Researcher: The starting design is a 73-residue minibinder against a bacterial tetratricopeptide repeat protein.

Target sequence: MALSLGADLEERFLAIAKRGRTAWLTGDIAEAEHHFLEGWGMIPEPKSAYDYGQMSSYGIAVFYRDTAQFEKAKEWAAMARNTYGEGEASTEYMDELAATIEFESGNLDAAFALFEPQYRKYGRRVFEGHKKEFIDFIKSRKKTG

Starting binder: GFVEDAFAFIRDFMLRPNNFLLEPPDFDAFIAAIRESDDPDLDDEIREELVEGFKSLKKMHKVLSLFSAPEIQ

Predicted complex (target, then binder):
């Protein structure tokens, strides 16, 4: 089980991350990035020992994906694989993240290759929480494949 | 039973946390139910493990929501 931050450090992390989200909502992507990376820097080393290291690396990858910074999104998805470590569930969760990054960047073959095994294993439940365009894409490729 | 269902929910959340970002479960209600349950399979050690599990899910949901794009209606 990953370590928790102490209450004081946790409060400071959440305040910084909230400033990052506020900047994002107002359209200041560079400021949002600065705050999210500042929060990452507050987490003790090794980052992989901490639940906030896992969650922050994943969240930063999502931020870069959703702001169309796909090279950085891939870098932080790799960081998230490191912080989440090895294991079937961790690997599947990271493959799913990677698939969404590939999809948004237009690398459709890679996206399908990463996601299709989970659809095969878990069925239609795997689509819950994903945007409609991604779901339609996977279903379209499965139909022709 | 109740204990198996609670662990299954934790596993489902950990596998697919994105499923819960827009409509999160009532984590505090789950924790209260675990604390109040008299299920014979729920000893003190398992009860504590489940409570801490749901607290961790609540934390994960809070943190990941801060990295979400703004919703558009």
């Amino acid at each position: 089980m990953a370590l928790s931050l102490g209450a004081d450090l946790e409060e400071r992390f959440l305040a910084i991350a909230k400033r990052g989200r506020t900047a994002w909502l107002t359209g200041d992507i560079a400021e949002a990035e600065h705050h999210f990376l500042e929060g990452w820097g507050m987490i003790p080393e090794p980052k992989s020992a901490y639940d906030y290291g896992q969650m922050s690396s994943y969240g930063i990858a999502v931020f870069y994906r959703d702001t169309a910074q796909f090279e950085k999104a891939k870098e932080w998805a790799a960081m998230a694989r490191n912080t989440y470590g090895e294991g079937e569930a961790s690997t599947e969760y990271m493959d799913e993240l990677a698939a969404t990054i590939e999809f948004e960047s237009g690398n459709l073959d890679a996206a399908f290759a990463l996601f299709e095994p989970q659809y095969r294993k878990y069925g239609r439940r795997v689509f819950e929480g994903h945007k409609k365009e991604f779901i339609d894409f996977i279903k379209s490729r499965k139909k022709t494949g | 039973g109740f204990v198996e269902d609670a662990f299954a929910f934790i596993r489902d959340f950990m596998l697919r946390p994105n499923n819960f970002l827009l409509e999160p479960p009532d984590f505090d209600a789950f924790i209260a139910a675990i604390r109040e349950s008299d299920d014979p399979d729920l000893d003190d050690e398992i009860r504590e493990e489940l409570v801490e599990g749901f607290k961790s899910l609540k934390k994960m949901h809070k943190v990941l929501s801060l990295f979400s794009a703004p919703e558009i209606q």

How does it sit?

Modeller: It uses two patches. In the first, binder Asp12, Leu15, Arg16, Pro17 and Asn19 meet the target around Tyr93, Glu96 and the stretch from Tyr122 to Gly129. In the second, the binder's fourth helix and tail, from Lys59 to Pro70, lie across target helices bearing Leu14, Arg21, Trp24, Phe36 and Met55. All structures and binding effects here are computed estimates, with no experimental test behind them.

Researcher: Label the binder mutant Asn18Leu+Ser65Glu+Phe67Asn as a gain, a loss or neutral for binding.

Modeller: A large predicted loss. Binder Phe67 originally rests against target Phe36, Gly59 and Ile60, Ser65 makes a backbone hydrogen bond to target Arg21, and Asn18 only grazes target Gly129. The mutant has no reliable placement. Putting a small polar amide on a hydrophobic surface is a plausible cause, but the three edits cannot be separated.

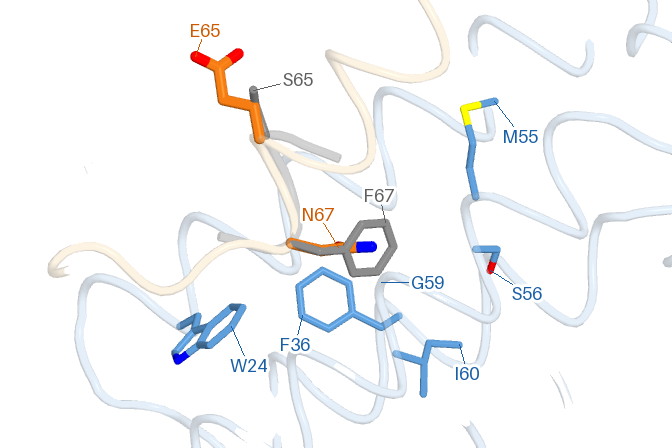
Phe67Asn and Ser65Glu are shown with target Trp24, Phe36, Gly59 and Ile60, with old side chains gray, new ones orange and target residues blue. In every panel, a dashed line is a polar contact in that particular model; the text goes by what most predictions agree on, which may be fewer bonds.

Researcher: Does Lys59Asn lose or gain affinity relative to the incumbent, our best design so far?

Modeller: It loses predicted affinity. Binder Lys59 forms a salt bridge with target Asp51, hydrogen-bonds to Ser4 and lies against Tyr52 and Met55. The mutant's pose is uncertain, but asparagine presumably lacks both the reach and the charge for that job.

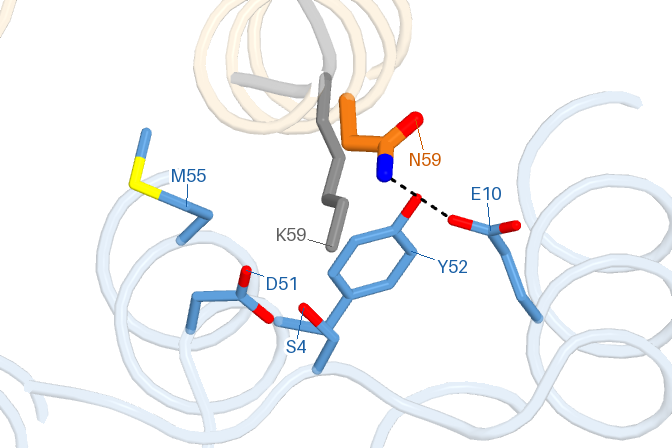
Lys59Asn is shown with target Ser4, Asp51, Tyr52 and Met55.

Researcher: What's the binding outcome of Asn19Asp?

Modeller: No meaningful shift is predicted. Aspartate keeps the packing against target Glu128 and the hydrogen bond to the Gly129 backbone. It gives up a hydrogen bond to Glu128 and puts two negative charges close together, apparently at little cost. The starting design remains the incumbent.

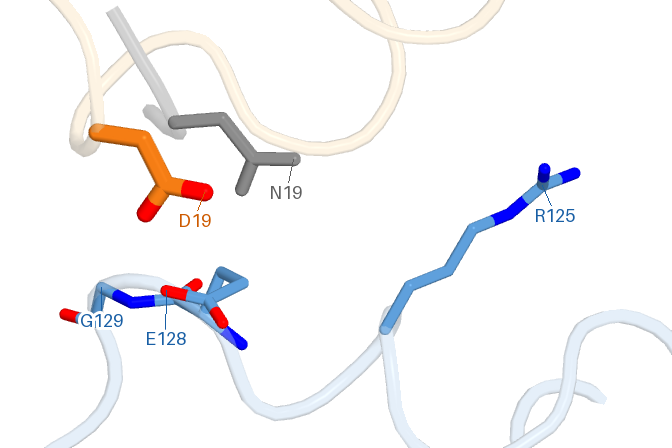
Asn19Asp is shown with target Arg125, Glu128 and Gly129.

Researcher: Is binding impaired by Phe67Leu?

Modeller: Yes, the prediction has it impaired. No trustworthy pose emerges. Leucine is still hydrophobic, so the surface formed by target Phe36, Gly59 and Ile60 may need the breadth of an aromatic ring.

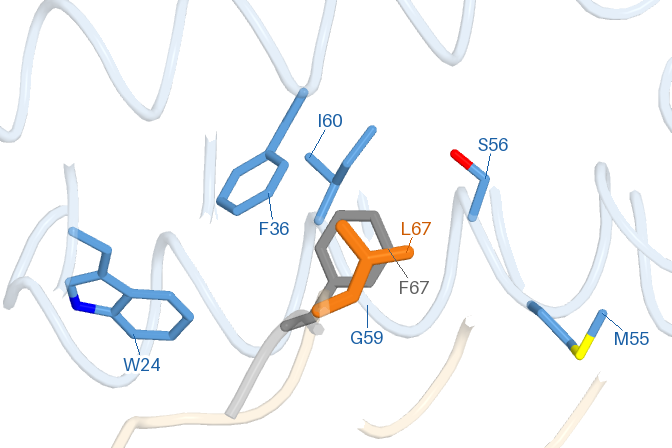
Phe67Leu is shown with target Trp24, Phe36, Gly59 and Ile60.

Researcher: Can Leu15Arg out-bind the incumbent?

Modeller: Yes, by a wide predicted margin, and it becomes the incumbent. Leucine leans on target Tyr122, whereas arginine lies against Tyr93. Binder Arg16 joins it there, and binder Pro17 gains target Tyr58 and Tyr84. Arginine's long chain and flat charged tip suit a tyrosine face, and the reseated patch seems to outweigh losing the salt bridge from binder Asp12 to target Arg125.

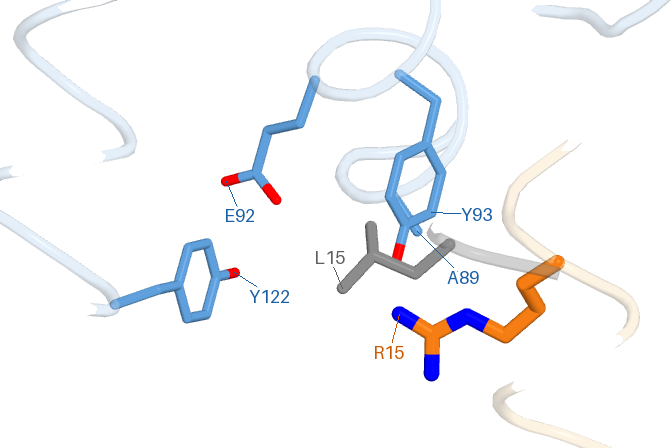
Leu15Arg is shown with target Glu92, Tyr93 and Tyr122.

Researcher: Is Phe7Arg+Ser65Val+Pro70Val a gain, a loss or neutral?

Modeller: Neutral in the prediction, so it is not carried forward. Binder position 7 has no lasting contact either way. Val65 keeps the hydrogen bond to target Arg21, which uses the binder's backbone. Val70 gives up proline's packing on target Trp24 and Leu25, while binder Arg15 gains a salt bridge to target Glu92. Small effects may be cancelling.

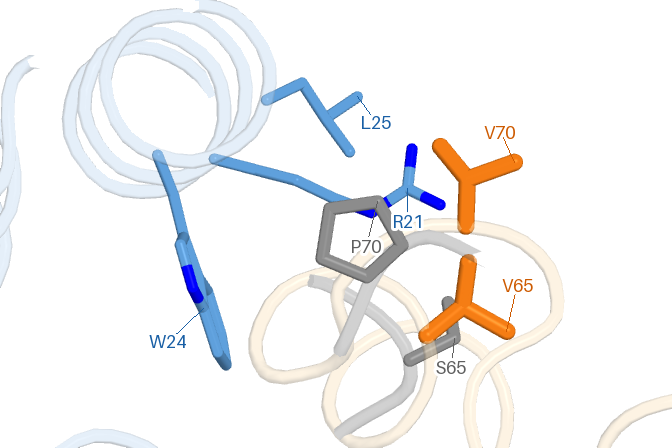
Pro70Val and Ser65Val are shown with target Arg21, Trp24 and Leu25.

Researcher: Does Lys62Arg+Val63Phe+Pro70Leu lose or gain affinity?

Modeller: It gains predicted affinity and takes over as the incumbent. Binder Val63 reaches only target Tyr52 and Met55, while phenylalanine adds Phe13, Leu14, Ala17 and Ser56, bridging two helices. Arg62 trades packing on target Leu14 for a position near the like-charged Lys18, and Leu70 makes no consistent contact. The ring looks the likeliest contributor, though this mutant doesn't isolate it.

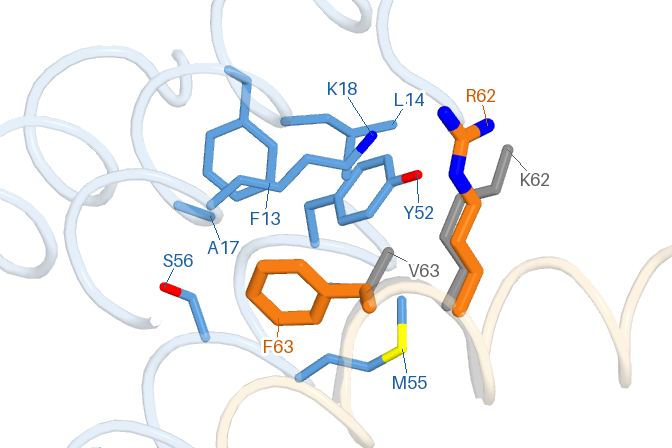
Val63Phe and Lys62Arg are shown with target Phe13, Leu14, Ala17, Lys18, Tyr52 and Met55.

Researcher: What's the outcome of Arg16Phe+Met60Gln+Ala69Lys?

Modeller: A large reduction in modelled binding. Binder Arg16 lies on target Tyr93, pairs with Glu96 and hydrogen-bonds to the backbone of Val126 and Glu128. Phenylalanine replaces all that with packing on Tyr122, Arg125 and Val126. Binder Gln60 keeps methionine's contact with target Met55, and Lys69 reaches target Trp24. The lost polar network may matter, but the blame cannot be assigned from this mutant.

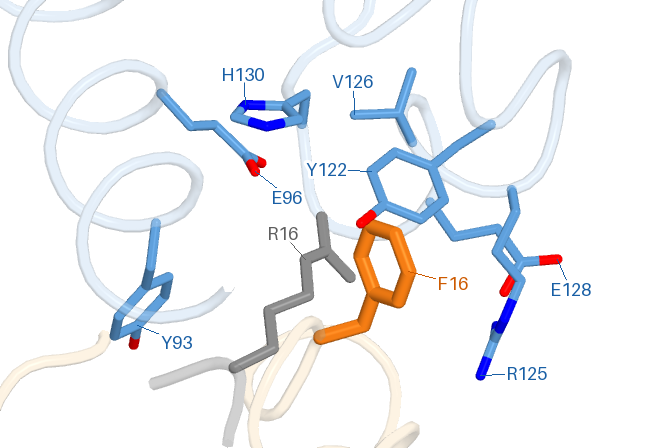
Arg16Phe is shown with target Tyr93, Glu96, Tyr122, Val126 and Glu128.

Researcher: Is binding impaired by Asn19Ala+Phe20Tyr+Ala69Lys?

Modeller: Yes, it is predicted to weaken. The edited positions have little contact in the incumbent. Now binder Ala19 touches target Glu128, Tyr20 brushes Arg125 and Lys69 meets Trp24. However, binder Arg15 and Arg16 both leave target Tyr93, which may cost more than the new contacts return.

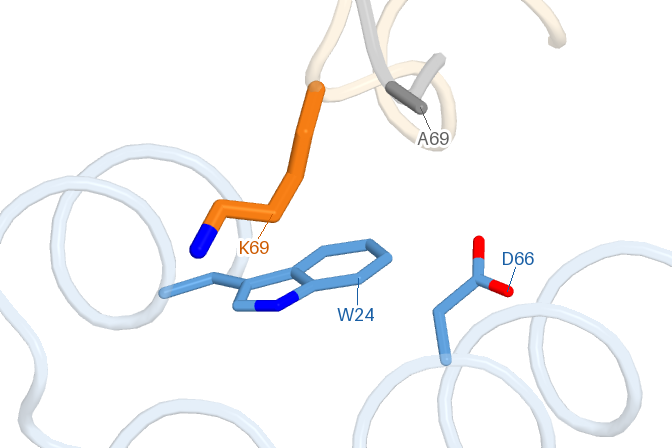
Ala69Lys is shown with target Trp24 and Asp66.

Researcher: Can Leu21Tyr+Leu66Thr+Glu71Asp out-bind the incumbent?

Modeller: No, it falls far short in the prediction. Binder Tyr21 adds target Tyr58 to its contact with Val62, and Asp71 gains a salt bridge to target Arg21. Thr66 keeps the backbone hydrogen bond to that arginine but exchanges target Lys18 for Phe36. Binder Phe63 also loses target Ala17, and Phe67 loses Trp24. A shorter, polar residue at 66 may loosen this hydrophobic cluster, though any of the edits could be responsible.

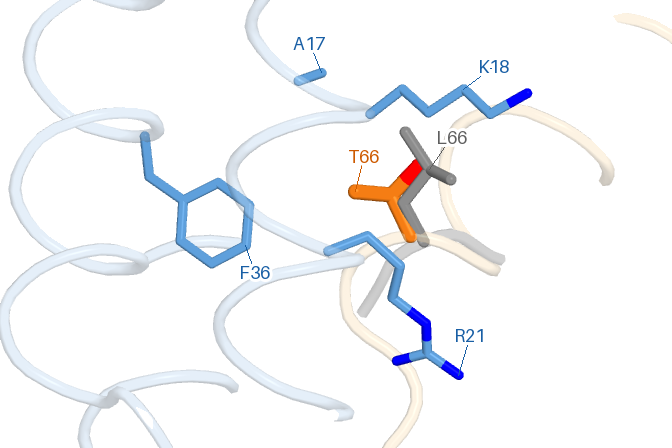
Leu66Thr is shown with target Ala17, Lys18, Arg21 and Phe36.

Researcher: How would you label Arg16Phe alone?

Modeller: A predicted loss. The ring again moves to target Tyr122, Arg125 and Val126, unable to supply arginine's salt bridge to Glu96 or its hydrogen bonds. Binder Arg15 leaves target Tyr93, and Pro17 leaves Tyr58 and Tyr84, so Arg16 seems to hold the whole patch in position. The drop is smaller than with Met60Gln and Ala69Lys included.

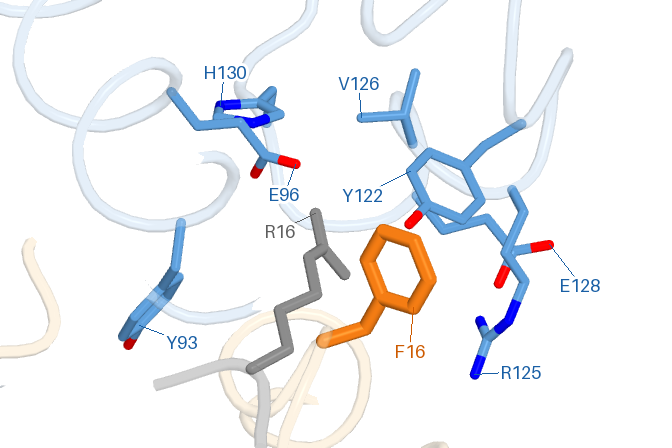
Arg16Phe is shown with target Tyr93, Glu96, Tyr122, Arg125 and Val126.

Researcher: Does Phe63Val lose or gain affinity?

Modeller: It loses a great deal of predicted affinity. Valine retains target Tyr52 and Met55 but cannot reach Phe13, Leu14, Ala17 or Ser56. Binder Arg62 and Leu70 are still present, so this isolates the ring and supports crediting it with the earlier gain.

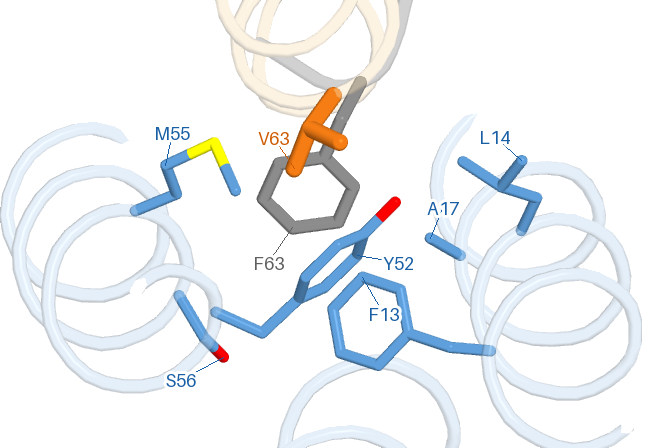
Phe63Val is shown with target Phe13, Leu14, Ala17, Tyr52, Met55 and Ser56.

Researcher: What's the binding outcome of Asn19Ala alone?

Modeller: A predicted reduction. Binder Asn19 has no persistent target contact in the incumbent, and alanine adds one with Glu128. Yet binder Arg15 and Arg16 slip off target Tyr93, and Arg15 takes over the Glu96 salt bridge from Arg16. Since aspartate was tolerated in the starting design, a small polar side chain may help shape this segment.

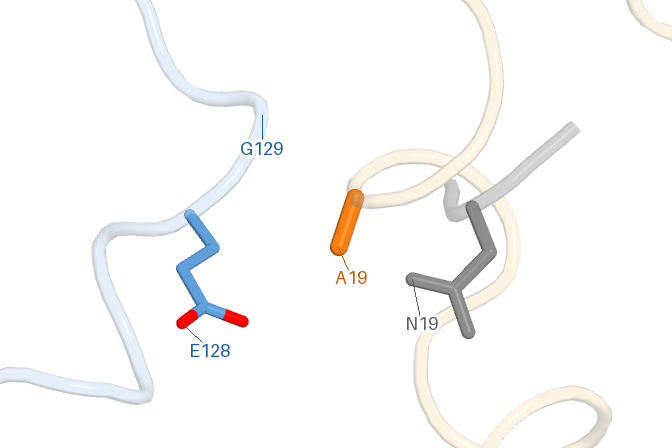
Asn19Ala is shown with target Glu128 and Gly129.

Researcher: Is binding impaired by Arg62Glu+Phe67Leu+Glu71Asp?

Modeller: Yes, severely, according to the prediction. Binder Glu62 removes the like-charge pairing with target Lys18 without forming a stable contact, and Asp71 again pairs with target Arg21. Leu67 stays on target Phe36, Gly59 and Phe63 and adds Ile60, but loses Trp24. Phe67Leu was unfavorable alone in the starting design, so it probably contributes here too.

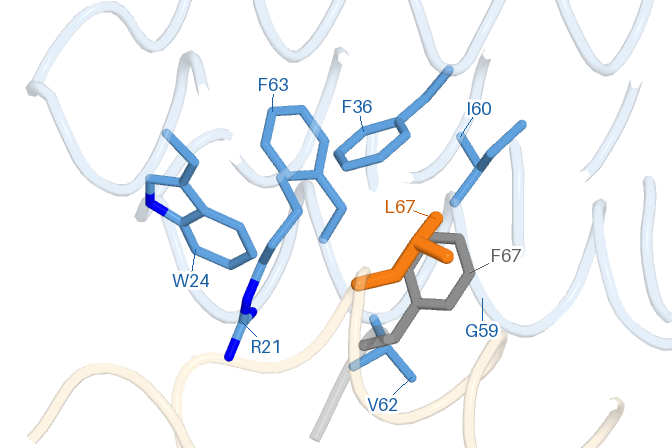
Phe67Leu is shown with target Trp24, Phe36, Gly59, Ile60 and Phe63.

Researcher: Can Ala69Lys alone out-bind the incumbent?

Modeller: No, it is predicted to fall far short. Both side chains merely skim target Asp66, so local contacts don't explain it. In the other patch, binder Arg15 and Arg16 lose target Tyr93, for no clear reason. The drop exceeds that of Asn19Ala+Phe20Tyr+Ala69Lys, a warning that effects need not add up.

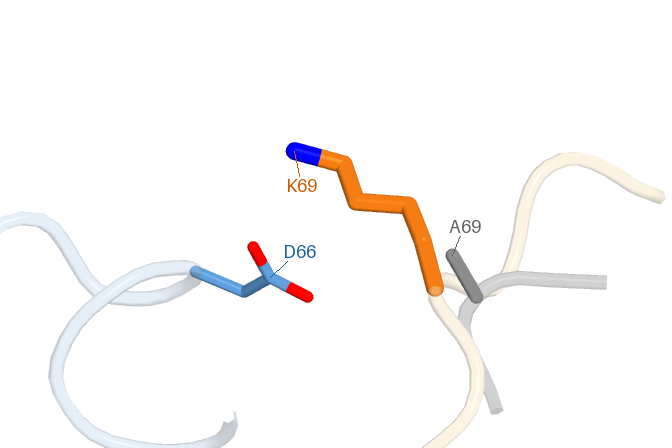
Ala69Lys is shown with target Asp66.

Researcher: Label Leu64Ala as a gain, a loss or neutral.

Modeller: A loss in modelled binding. Alanine still touches target Met55, but offers less hydrophobic surface. Binder Met60 picks up target Asp51 and Tyr52 while binder Phe63 loses Ala17, suggesting that leucine's bulk helps keep the helix seated.

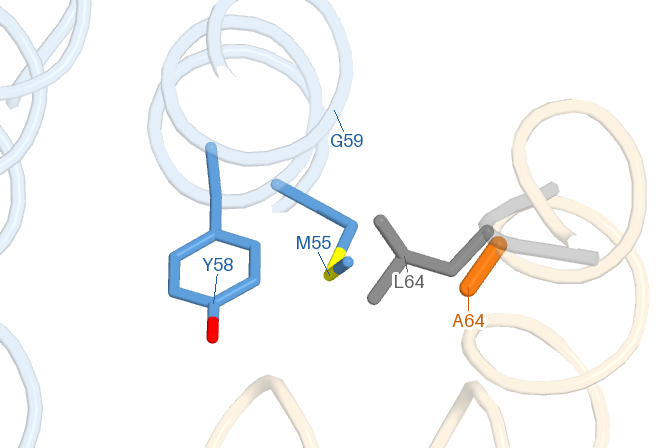
Leu64Ala is shown with target Met55, Tyr58 and Gly59.

Researcher: Does Arg11Glu+Phe63Val+Phe67Tyr lose or gain affinity?

Modeller: It loses heavily in predicted affinity. Binder position 11 stays without a regular partner, and Val63 again reaches only target Tyr52 and Met55. Tyr67 keeps target Phe36 and Gly59 and adds Ile60, but loses Trp24 and Phe63. Phe63Val is very costly alone, so this says little about tyrosine at 67.

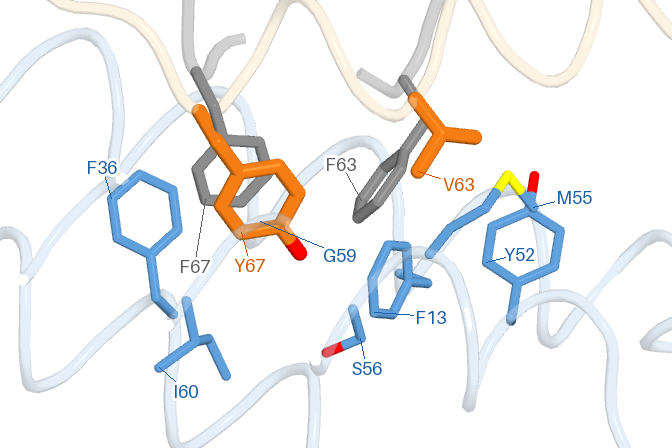
Phe67Tyr and Phe63Val are shown with target Phe13, Phe36, Tyr52, Met55, Gly59 and Ile60.

Researcher: Which design is best overall?

Modeller: The one carrying Leu15Arg+Lys62Arg+Val63Phe+Pro70Leu. It is predicted to bind far better than the start, with a confidently modelled interface.

Final binder: GFVEDAFAFIRDFMRRPNNFLLEPPDFDAFIAAIRESDDPDLDDEIREELVEGFKSLKKMHRFLSLFSALEIQ

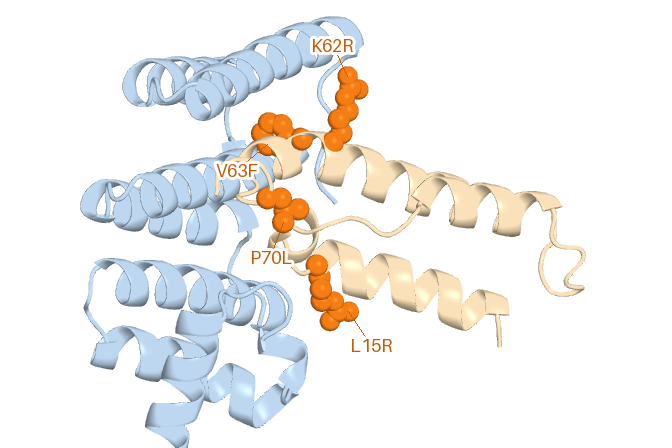
The final complex is shown with the target pale blue, the binder pale orange and the side chains that differ from the start as orange spheres.

Researcher: What does this target want from a binder?

Modeller: In the first patch, the predictions favor arginines at binder 15 and 16, both against target Tyr93, with Arg16 also engaging Glu96 and the nearby backbone. Binder Pro17 sits among target Tyr58, Tyr84, Tyr93 and Met94, and a small polar residue is preferred at binder 19.

On the fourth helix, they favor phenylalanine at binder 63, spanning target Phe13 to Met55, and at 67, against target Trp24 and Phe36. Binder Lys59 supplies a long positive side chain for target Asp51, and Leu64 supplies bulk against Met55. Leucine at binder 66 also looks worth keeping, on weaker evidence.

The predictions disfavor smaller side chains at binder 59, 63, 64 and 67, phenylalanine at 16, alanine at 19 and lysine at 69. They also caution against valuing a new salt bridge on its own, since several mutants gain one while giving up aromatic packing, and fare worse.